Scientist: How does a small helical binder grip a surface where greasy side chains and tyrosine rings lie among charged groups? Our target is an archaeal protease, and the binder has 63 residues.

Target: MKVAILLDNYVEEVEFLYPYYRLKEEGFEVVSLAHREGEYRGKNGMVLRAERSLGKDDHLNFDAVFIPGGYAPDHLRRHREMVDFIRSMNSSGKVIAAVCHGPWLLASAEIISGKRVTSFHSIRDDLVHAGAIYTGNTVEVDGNIITGTDPSALPPMMREMIRILKRNP

Starting binder: FNQASLSEEEQLEVFLLMLLEKYEELRKAYNGEEDEEKRKEFKKKMKYVKEILEDFGVYVEDN

Here is the predicted structure of the unmutated complex.
């Protein structure tokens, strides 16, 4: 099982680092993925590394993707290839998890119309306008899409993601 | 500090130390706060930081 964790500048470090190590501890192969391989700076000043650049057909190479928050989702969604990656992952029925501002990328990929979602509260209107059913719950699961509000959502989000991935490899 | 240049074990250690420091900050803020709404918010954050730490075998006291 191979999981992509997306990375860009101004990421909320705990929303990247916790899923990265929690999923590795569970035995998944985890890859930090960005539009370009290299170093990125989190919103609190940590330097984090994207181990790989996104490849054109990478939706074939991953079983799941996790989208951390902070301002990173706003940077990620500026790259058409990133938006296309998320859309292709969804079309393939693969697991997509997004925390905090991460659902911004899901809205840009146009995959949340009619879906039950949550997020950091400041982007609620963006998601509703994208056609989502906004619940405001700490964690929301609708099919292959898992969303969460903030760092307090991370432990339960990881439990749901792991449960789903282990049930249907 | 460049966590990406560290070994995987060293990166995890730095992350856990960062969380321990965050937990202590939250504990001090909680203990010094009189507003019940703000106290609840600090306690909620302490709870998730503690849960994350415990996932890696790091245990903290609540006092």
């Amino acid at each position: 099982m191979k999981v992509a964790i997306l990375l860009d500048n101004y990421v909320e470090e705990v929303e990247f680092l916790y899923p990265y190590y929690r999923l590795k501890e569970e035995g998944f192969e985890v890859v930090s993925l960005a539009h370009r391989e290299g170093e990125y700076r989190g919103k609190n000043g940590m330097v984090l590394r994207a181990e790989r650049s996104l490849g054109k057909d990478d939706h074939l190479n991953f079983d799941a993707v996790f989208i951390p928050g902070g301002y990173a989702p706003d940077h990620l969604r500026r790259h058409r290839e990133m938006v296309d990656f998320i859309r292709s992952m969804n079309s393939s029925g693969k697991v997509i998890a997004a925390v905090c501002h991460g659902p911004w990328l899901l809205a840009s990929a146009e995959i949340i119309s009619g879906k039950r979602v949550t997020s950091f509260h400041s982007i609620r209107d963006d998601l509703v306008h994208a056609g989502a059913i906004y619940t405001g719950n700490t964690v929301e699961v609708d099919g292959n899409i898992i969303t969460g509000t903030d760092p307090s959502a991370l432990p339960p989000m990881m439990r749901e993601m792991i449960r789903i991935l282990k049930r249907n490899p | 500090f460049n966590q990406a240049s560290l070994s995987e074990e060293e990166q995890l250690e730095v992350f856990l130390l960062m969380l321990l420091e965050k937990y202590e900050e939250l504990r001090k803020a909680y203990n010094g706060e009189e507003d019940e709404e703000k106290r609840k918010e600090f306690k909620k954050k302490m709870k998730y930081v503690k849960e994350i730490l415990e996932d890696f075998g790091v245990y903290v006291e609540d006092n």

Colleague: It has to cover the nonpolar patches while leaving polar groups a partner or access to water. All the structures and binding effects here come from computation, with none measured.

Scientist: Binder F56, on the second helix, rests against target Y18, Y21, R22 and E25. Would F56N give a stronger or weaker binder?

Colleague: Weaker, by prediction, with no reliable pose. Small, polar asparagine probably cannot cover the tyrosines as a phenyl ring does.

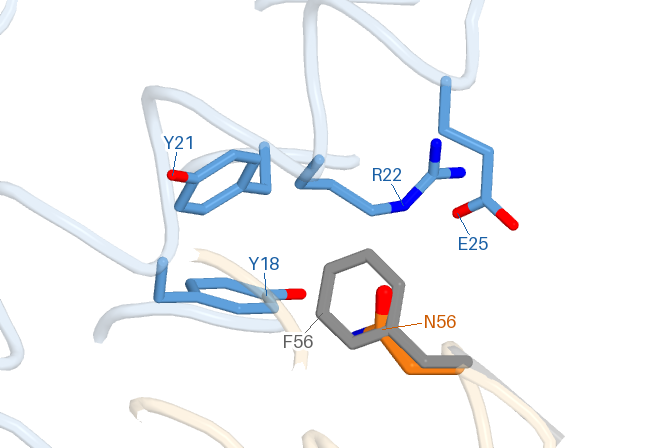
F56N overlaid on the earlier pose near target Y18, Y21, R22 and E25, with the old side chain gray, the new orange and target residues blue. The close-ups each come from a single predicted structure, whose polar contacts are dashed; the text follows the consensus of the predictions, so the two can differ.

Scientist: Binder L12, on the first helix, leans on target Y21. Is L12A a gain-of-affinity mutation?

Colleague: No, predicted affinity falls, and the placement becomes uncertain. Alanine likely stops short of the ring.

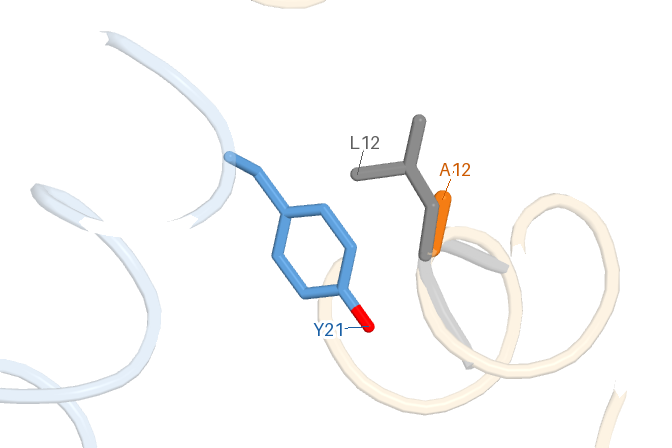
L12A overlaid on the earlier pose beside target Y21.

Scientist: Back to F56 and its tyrosine contacts. How does F56H affect the bound state?

Colleague: The modelled complex is destabilised and has no dependable arrangement. Histidine is aromatic but, like asparagine, smaller and more polar, suggesting a need for broad nonpolar surface.

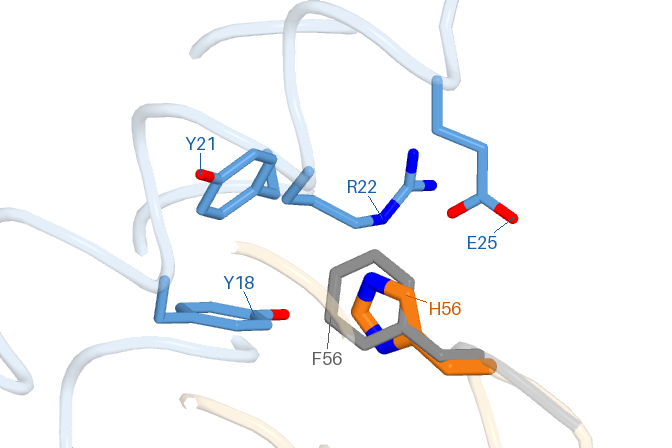
F56H overlaid on the earlier pose among target Y18, Y21, R22 and E25.

Scientist: And replacing the leucine against target Y21 through L12M, is that worse than the running best?

Colleague: Yes, predicted binding is worse, and the pose is doubtful. With alanine also losing, leucine's branched shape may matter as well as its greasiness.

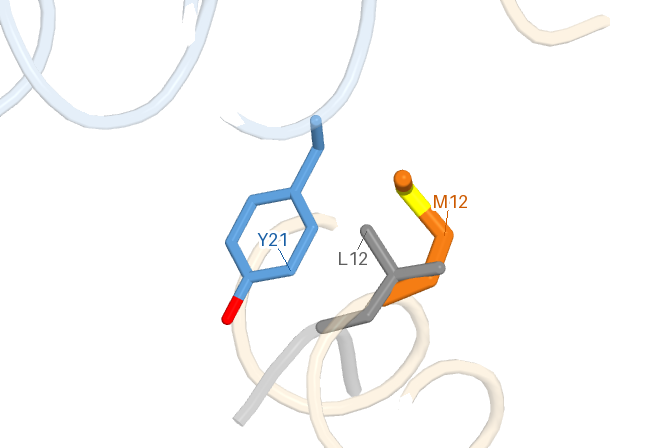
L12M beside target Y21.

Scientist: Binder E8, on the first helix, lies against target K24 and forms a salt bridge with it. Stronger or weaker with E8D?

Colleague: Predicted stronger, so it becomes the running best. D8 keeps the bridge, and binder K44 gains one with target D150, though binder D55 stops packing on R22. The shorter acid may let the helices settle differently.

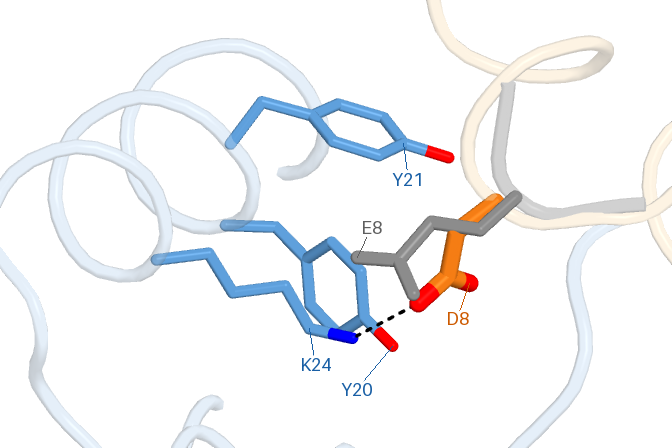
E8D with target Y20, Y21 and K24.

Scientist: Binder F15, also on the first helix, nestles against target V14, L17 and Y18. Does F15Y gain affinity?

Colleague: No, computed affinity drops sharply, leaving no trustworthy pose. The added hydroxyl probably crowds a nonpolar patch and pays for leaving water.

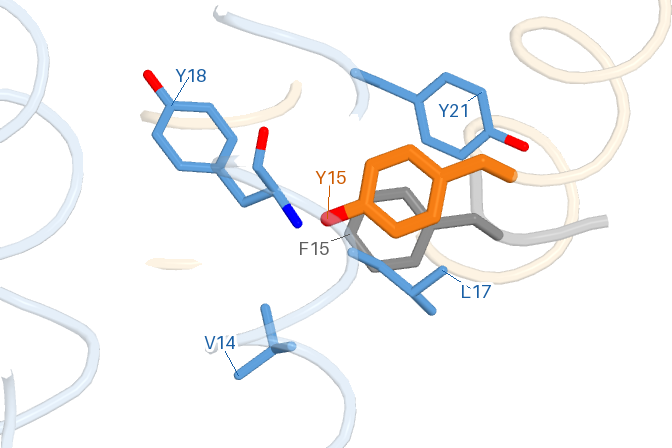
F15Y among target V14, L17, Y18 and Y21.

Scientist: Binder Y48, on the second helix, covers target P151 and S152. What does Y48W do to the bound state?

Colleague: It is predicted to stabilise it, and W48 carries forward. The larger ring keeps those contacts and reaches target V14, plausibly burying more nonpolar surface. Binder A4 also comes against target V47 and L48.

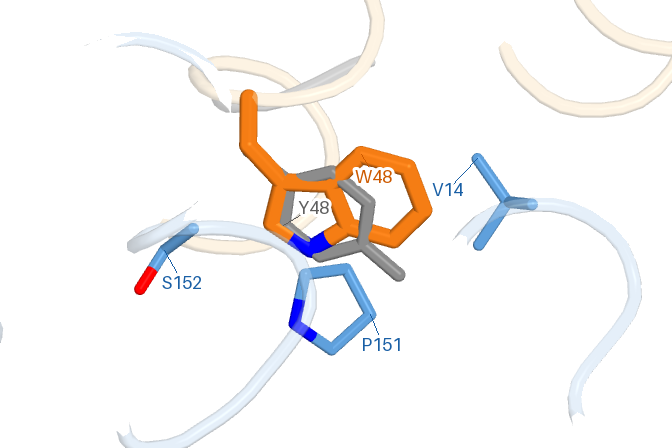
Y48W beside target V14, P151 and S152.

Scientist: Returning to F15 on the V14, L17 and Y18 patch, is F15K worse than the running best?

Colleague: Yes, far worse in prediction, with no settled placement. Burying a charge is costly, and both lysine and tyrosine suggest this patch disfavors polar groups.

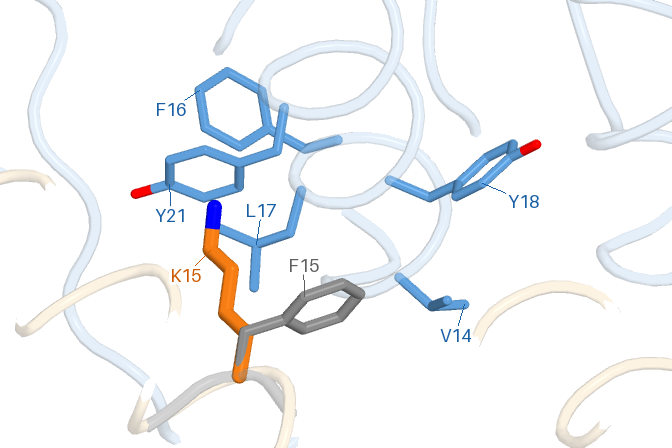
F15K overlaid on the earlier pose near target V14, L17, Y18 and Y21.

Scientist: Binder Q3, in the N-terminal loop, touches target M46. Would you call Q3L stronger or weaker?

Colleague: Much stronger, as modelled, making a new running best. L3 contacts target L17 and L48, and the backbones of binder F1 and L3 hydrogen-bond to the backbone of target V47. Binder A4 gains a backbone hydrogen bond with R49, and D8 meets Y21. Leucine probably anchors the loop along the target's strand.

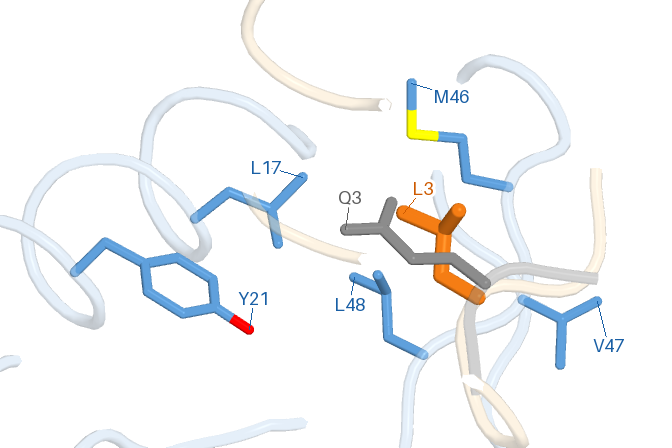
Q3L with target L17, Y21, M46, V47 and L48.

Scientist: Take L3Y, I52T and D55V together. L3 has those strand contacts. On the second helix, I52 touches target Y18 and P155, while D55 hydrogen-bonds to Y18 and lies against it and R22. Does affinity improve?

Colleague: No, it is predicted to fall steeply, and the pose is unresolved. Crowding, lost nonpolar surface or the missing hydrogen bond could each contribute, but this variant cannot separate them.

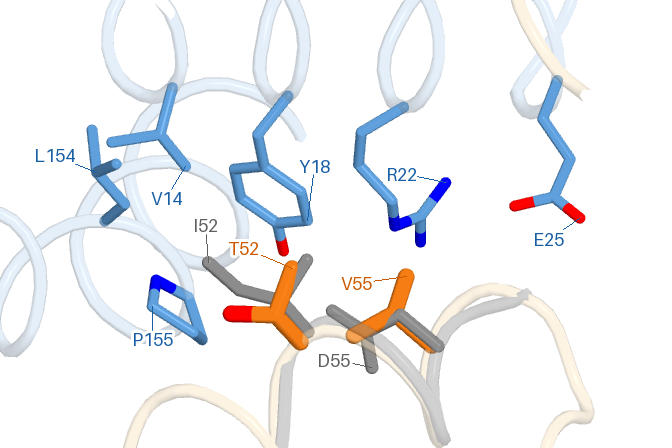
D55V and I52T overlaid on the earlier pose near target Y18, R22 and P155.

Scientist: I52, D55 and F56 all meet target Y18. How does the bound state respond to I52Y, D55I and F56T?

Colleague: It is greatly destabilised in the prediction, with no credible pose. Losing phenylalanine fits the earlier results at 56, though any of these mutations could be responsible.

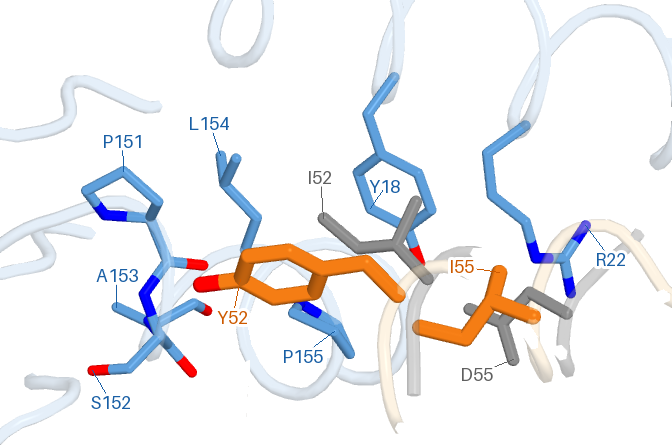
I52Y and D55I overlaid on the earlier pose near target Y18, R22 and P155.

Scientist: Binder K38, on the second helix, has no persistent target contact. Is K38L worse than the running best?

Colleague: No, predicted binding is comparable, and K38 stays. Leucine makes no lasting contact either, so presumably it has no target surface to bury.

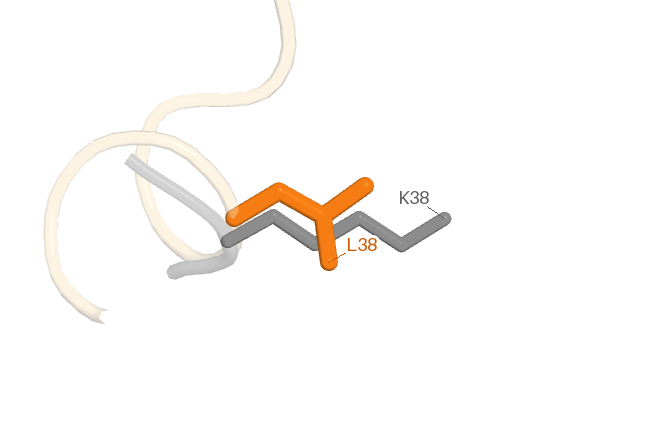
K38L, with no target residue close enough to draw.

Scientist: What about D55L alone, replacing the acid that hydrogen-bonds to target Y18 and sits by R22? Stronger or weaker?

Colleague: Far weaker by prediction, and the binder's position is uncertain. Leucine cannot accept that hydrogen bond or complement the arginine's charge. The same loss may have hurt the variants carrying valine and isoleucine here.

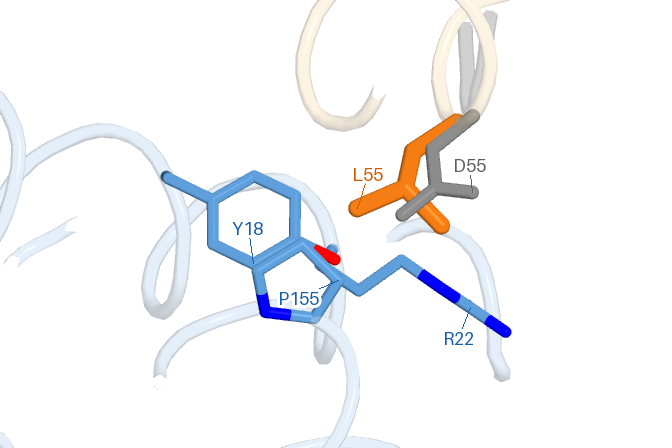
D55L overlaid on the earlier pose beside target Y18, R22 and P155.

Scientist: Consider F1M, M18V and E33T. Binder F1 pairs its backbone with target V47, M18 on the first helix touches M46, and loop residue E33 has no regular target contact. Is there an affinity gain?

Colleague: Yes, computed affinity improves, and all three carry forward. M1 keeps the backbone bond, V18 still touches M46, T33 stays clear, and binder L3 loses target L17. These contacts don't explain the gain, and no single mutation can take credit.

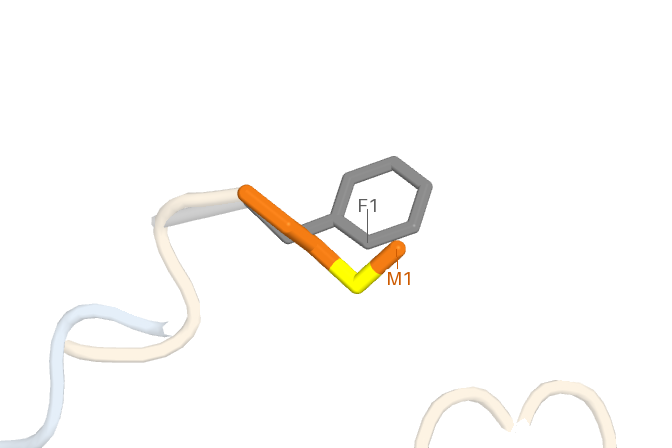
F1M, with no target residue close enough to draw.

Scientist: Binder W48 spans target V14, P151 and S152. How does reverting it, W48Y, affect the bound state?

Colleague: Predicted stability is about the same, so W48 remains. Tyrosine loses V14 and binder I52 loses P155, while binder K44 regains its bridge to target D150, perhaps compensating. Tryptophan's earlier advantage seems to depend on the surrounding design.

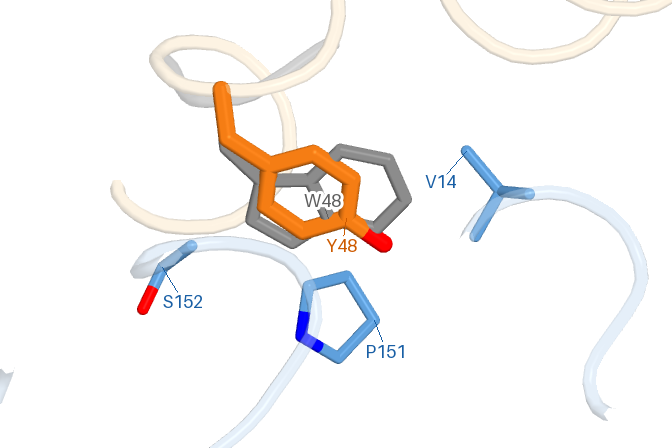
W48Y beside target V14, P151 and S152.

Scientist: Binder A4, in the loop, touches target E39 and R49 and pairs its backbone with V47. Is A4N worse than the running best?

Colleague: Yes, far worse as modelled. N4 hydrogen-bonds to target E39 and the R49 backbone, binder N2 bonds to E39, and L3 regains L17. But N4 lacks the V47 pairing, L3 loses M46, and D8 loses Y21. The larger side chain probably shifts the loop at a cost its new bonds cannot repay.

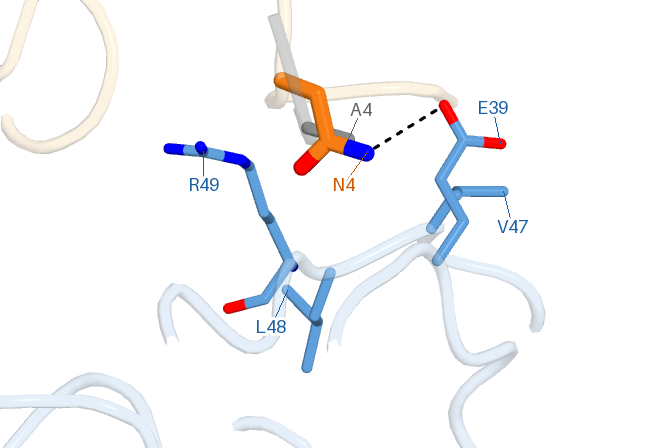
A4N with target E39, V47, L48 and R49.

Scientist: On the first helix, D8 engages target Y21 and K24, Q11 touches L17 and hydrogen-bonds to Y21, and F15 covers V14, L17 and Y18. Are D8E, Q11Y and F15L together stronger or weaker?

Colleague: Much weaker in prediction, without a convincing pose. They undo a favorable shortening, add bulk and remove a ring, so the cause cannot be assigned.

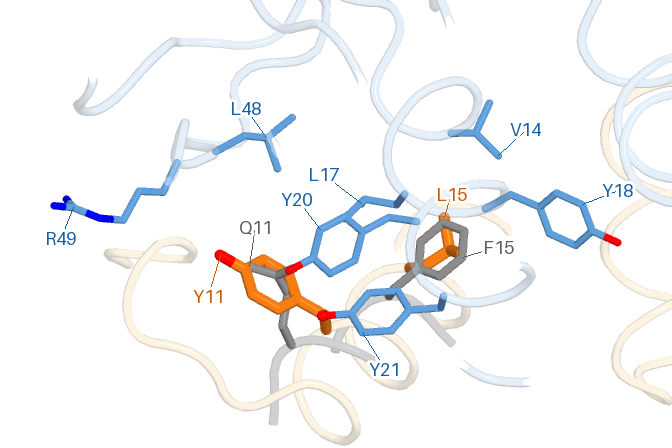
Q11Y and F15L near target V14, L17, Y18 and Y21.

Scientist: Binder N2 touches target V47, D8 contacts Y21 and bridges to K24, and V18 touches M46. Do N2T, D8W and V18Q gain affinity?

Colleague: No, predicted affinity is greatly reduced. T2 loses steady contact, W8 lies against K24 and E25 without a salt bridge, and Q18 only grazes M46. Binder F15 gains Y21, but M1 and L3 lose their V47 backbone bonds, and L3 leaves M46. A loosened loop and the lost charge pair are plausible causes, though no mutation is isolated.

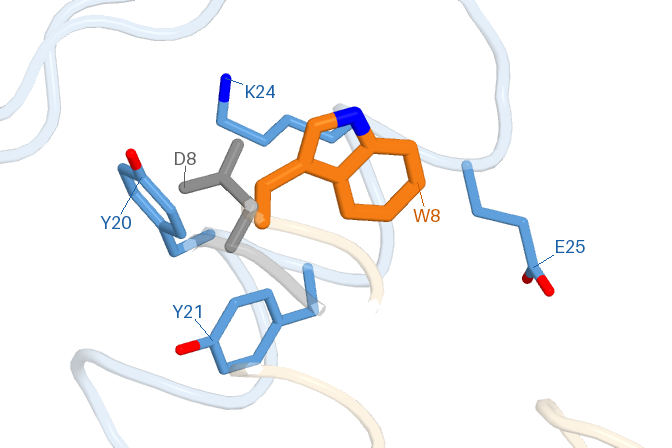
D8W beside target Y20, Y21, K24 and E25.

Scientist: Which design is best overall?

Colleague: The one carrying F1M, Q3L, E8D, M18V, E33T and Y48W. It is predicted to bind far better than the start, with a confidently modelled interface.

Final binder: MNLASLSDEEQLEVFLLVLLEKYEELRKAYNGTEDEEKRKEFKKKMKWVKEILEDFGVYVEDN

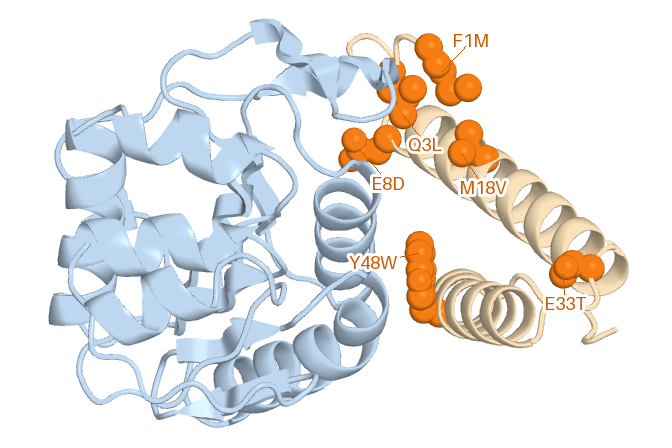
The final complex, with the target pale blue, the binder pale orange and side chains that differ from the start as orange spheres.

Scientist: So what does this target want from a binder?

Colleague: The predictions favor a nonpolar core, with binder F15 on target V14, L17 and Y18, L12 on Y21, and F56 across Y18 and Y21. Binder position 48 takes either tryptophan or tyrosine over target P151 and S152. They also favor a loop paired with the backbone of target V47, with leucine at binder position 3 and small alanine at 4.

Among polar contacts, they favor aspartate at binder position 8 for target K24 and at 55 for Y18. Binder Q11 on Y21, E51 on R159 and I52 on Y18 and P155 persist too, though none is tested alone. By these predictions, avoid polar groups at binder positions 15 and 56, reshaping L12, a greasy replacement for D55, and extra side-chain hydrogen bonds that cost the loop its backbone pairing.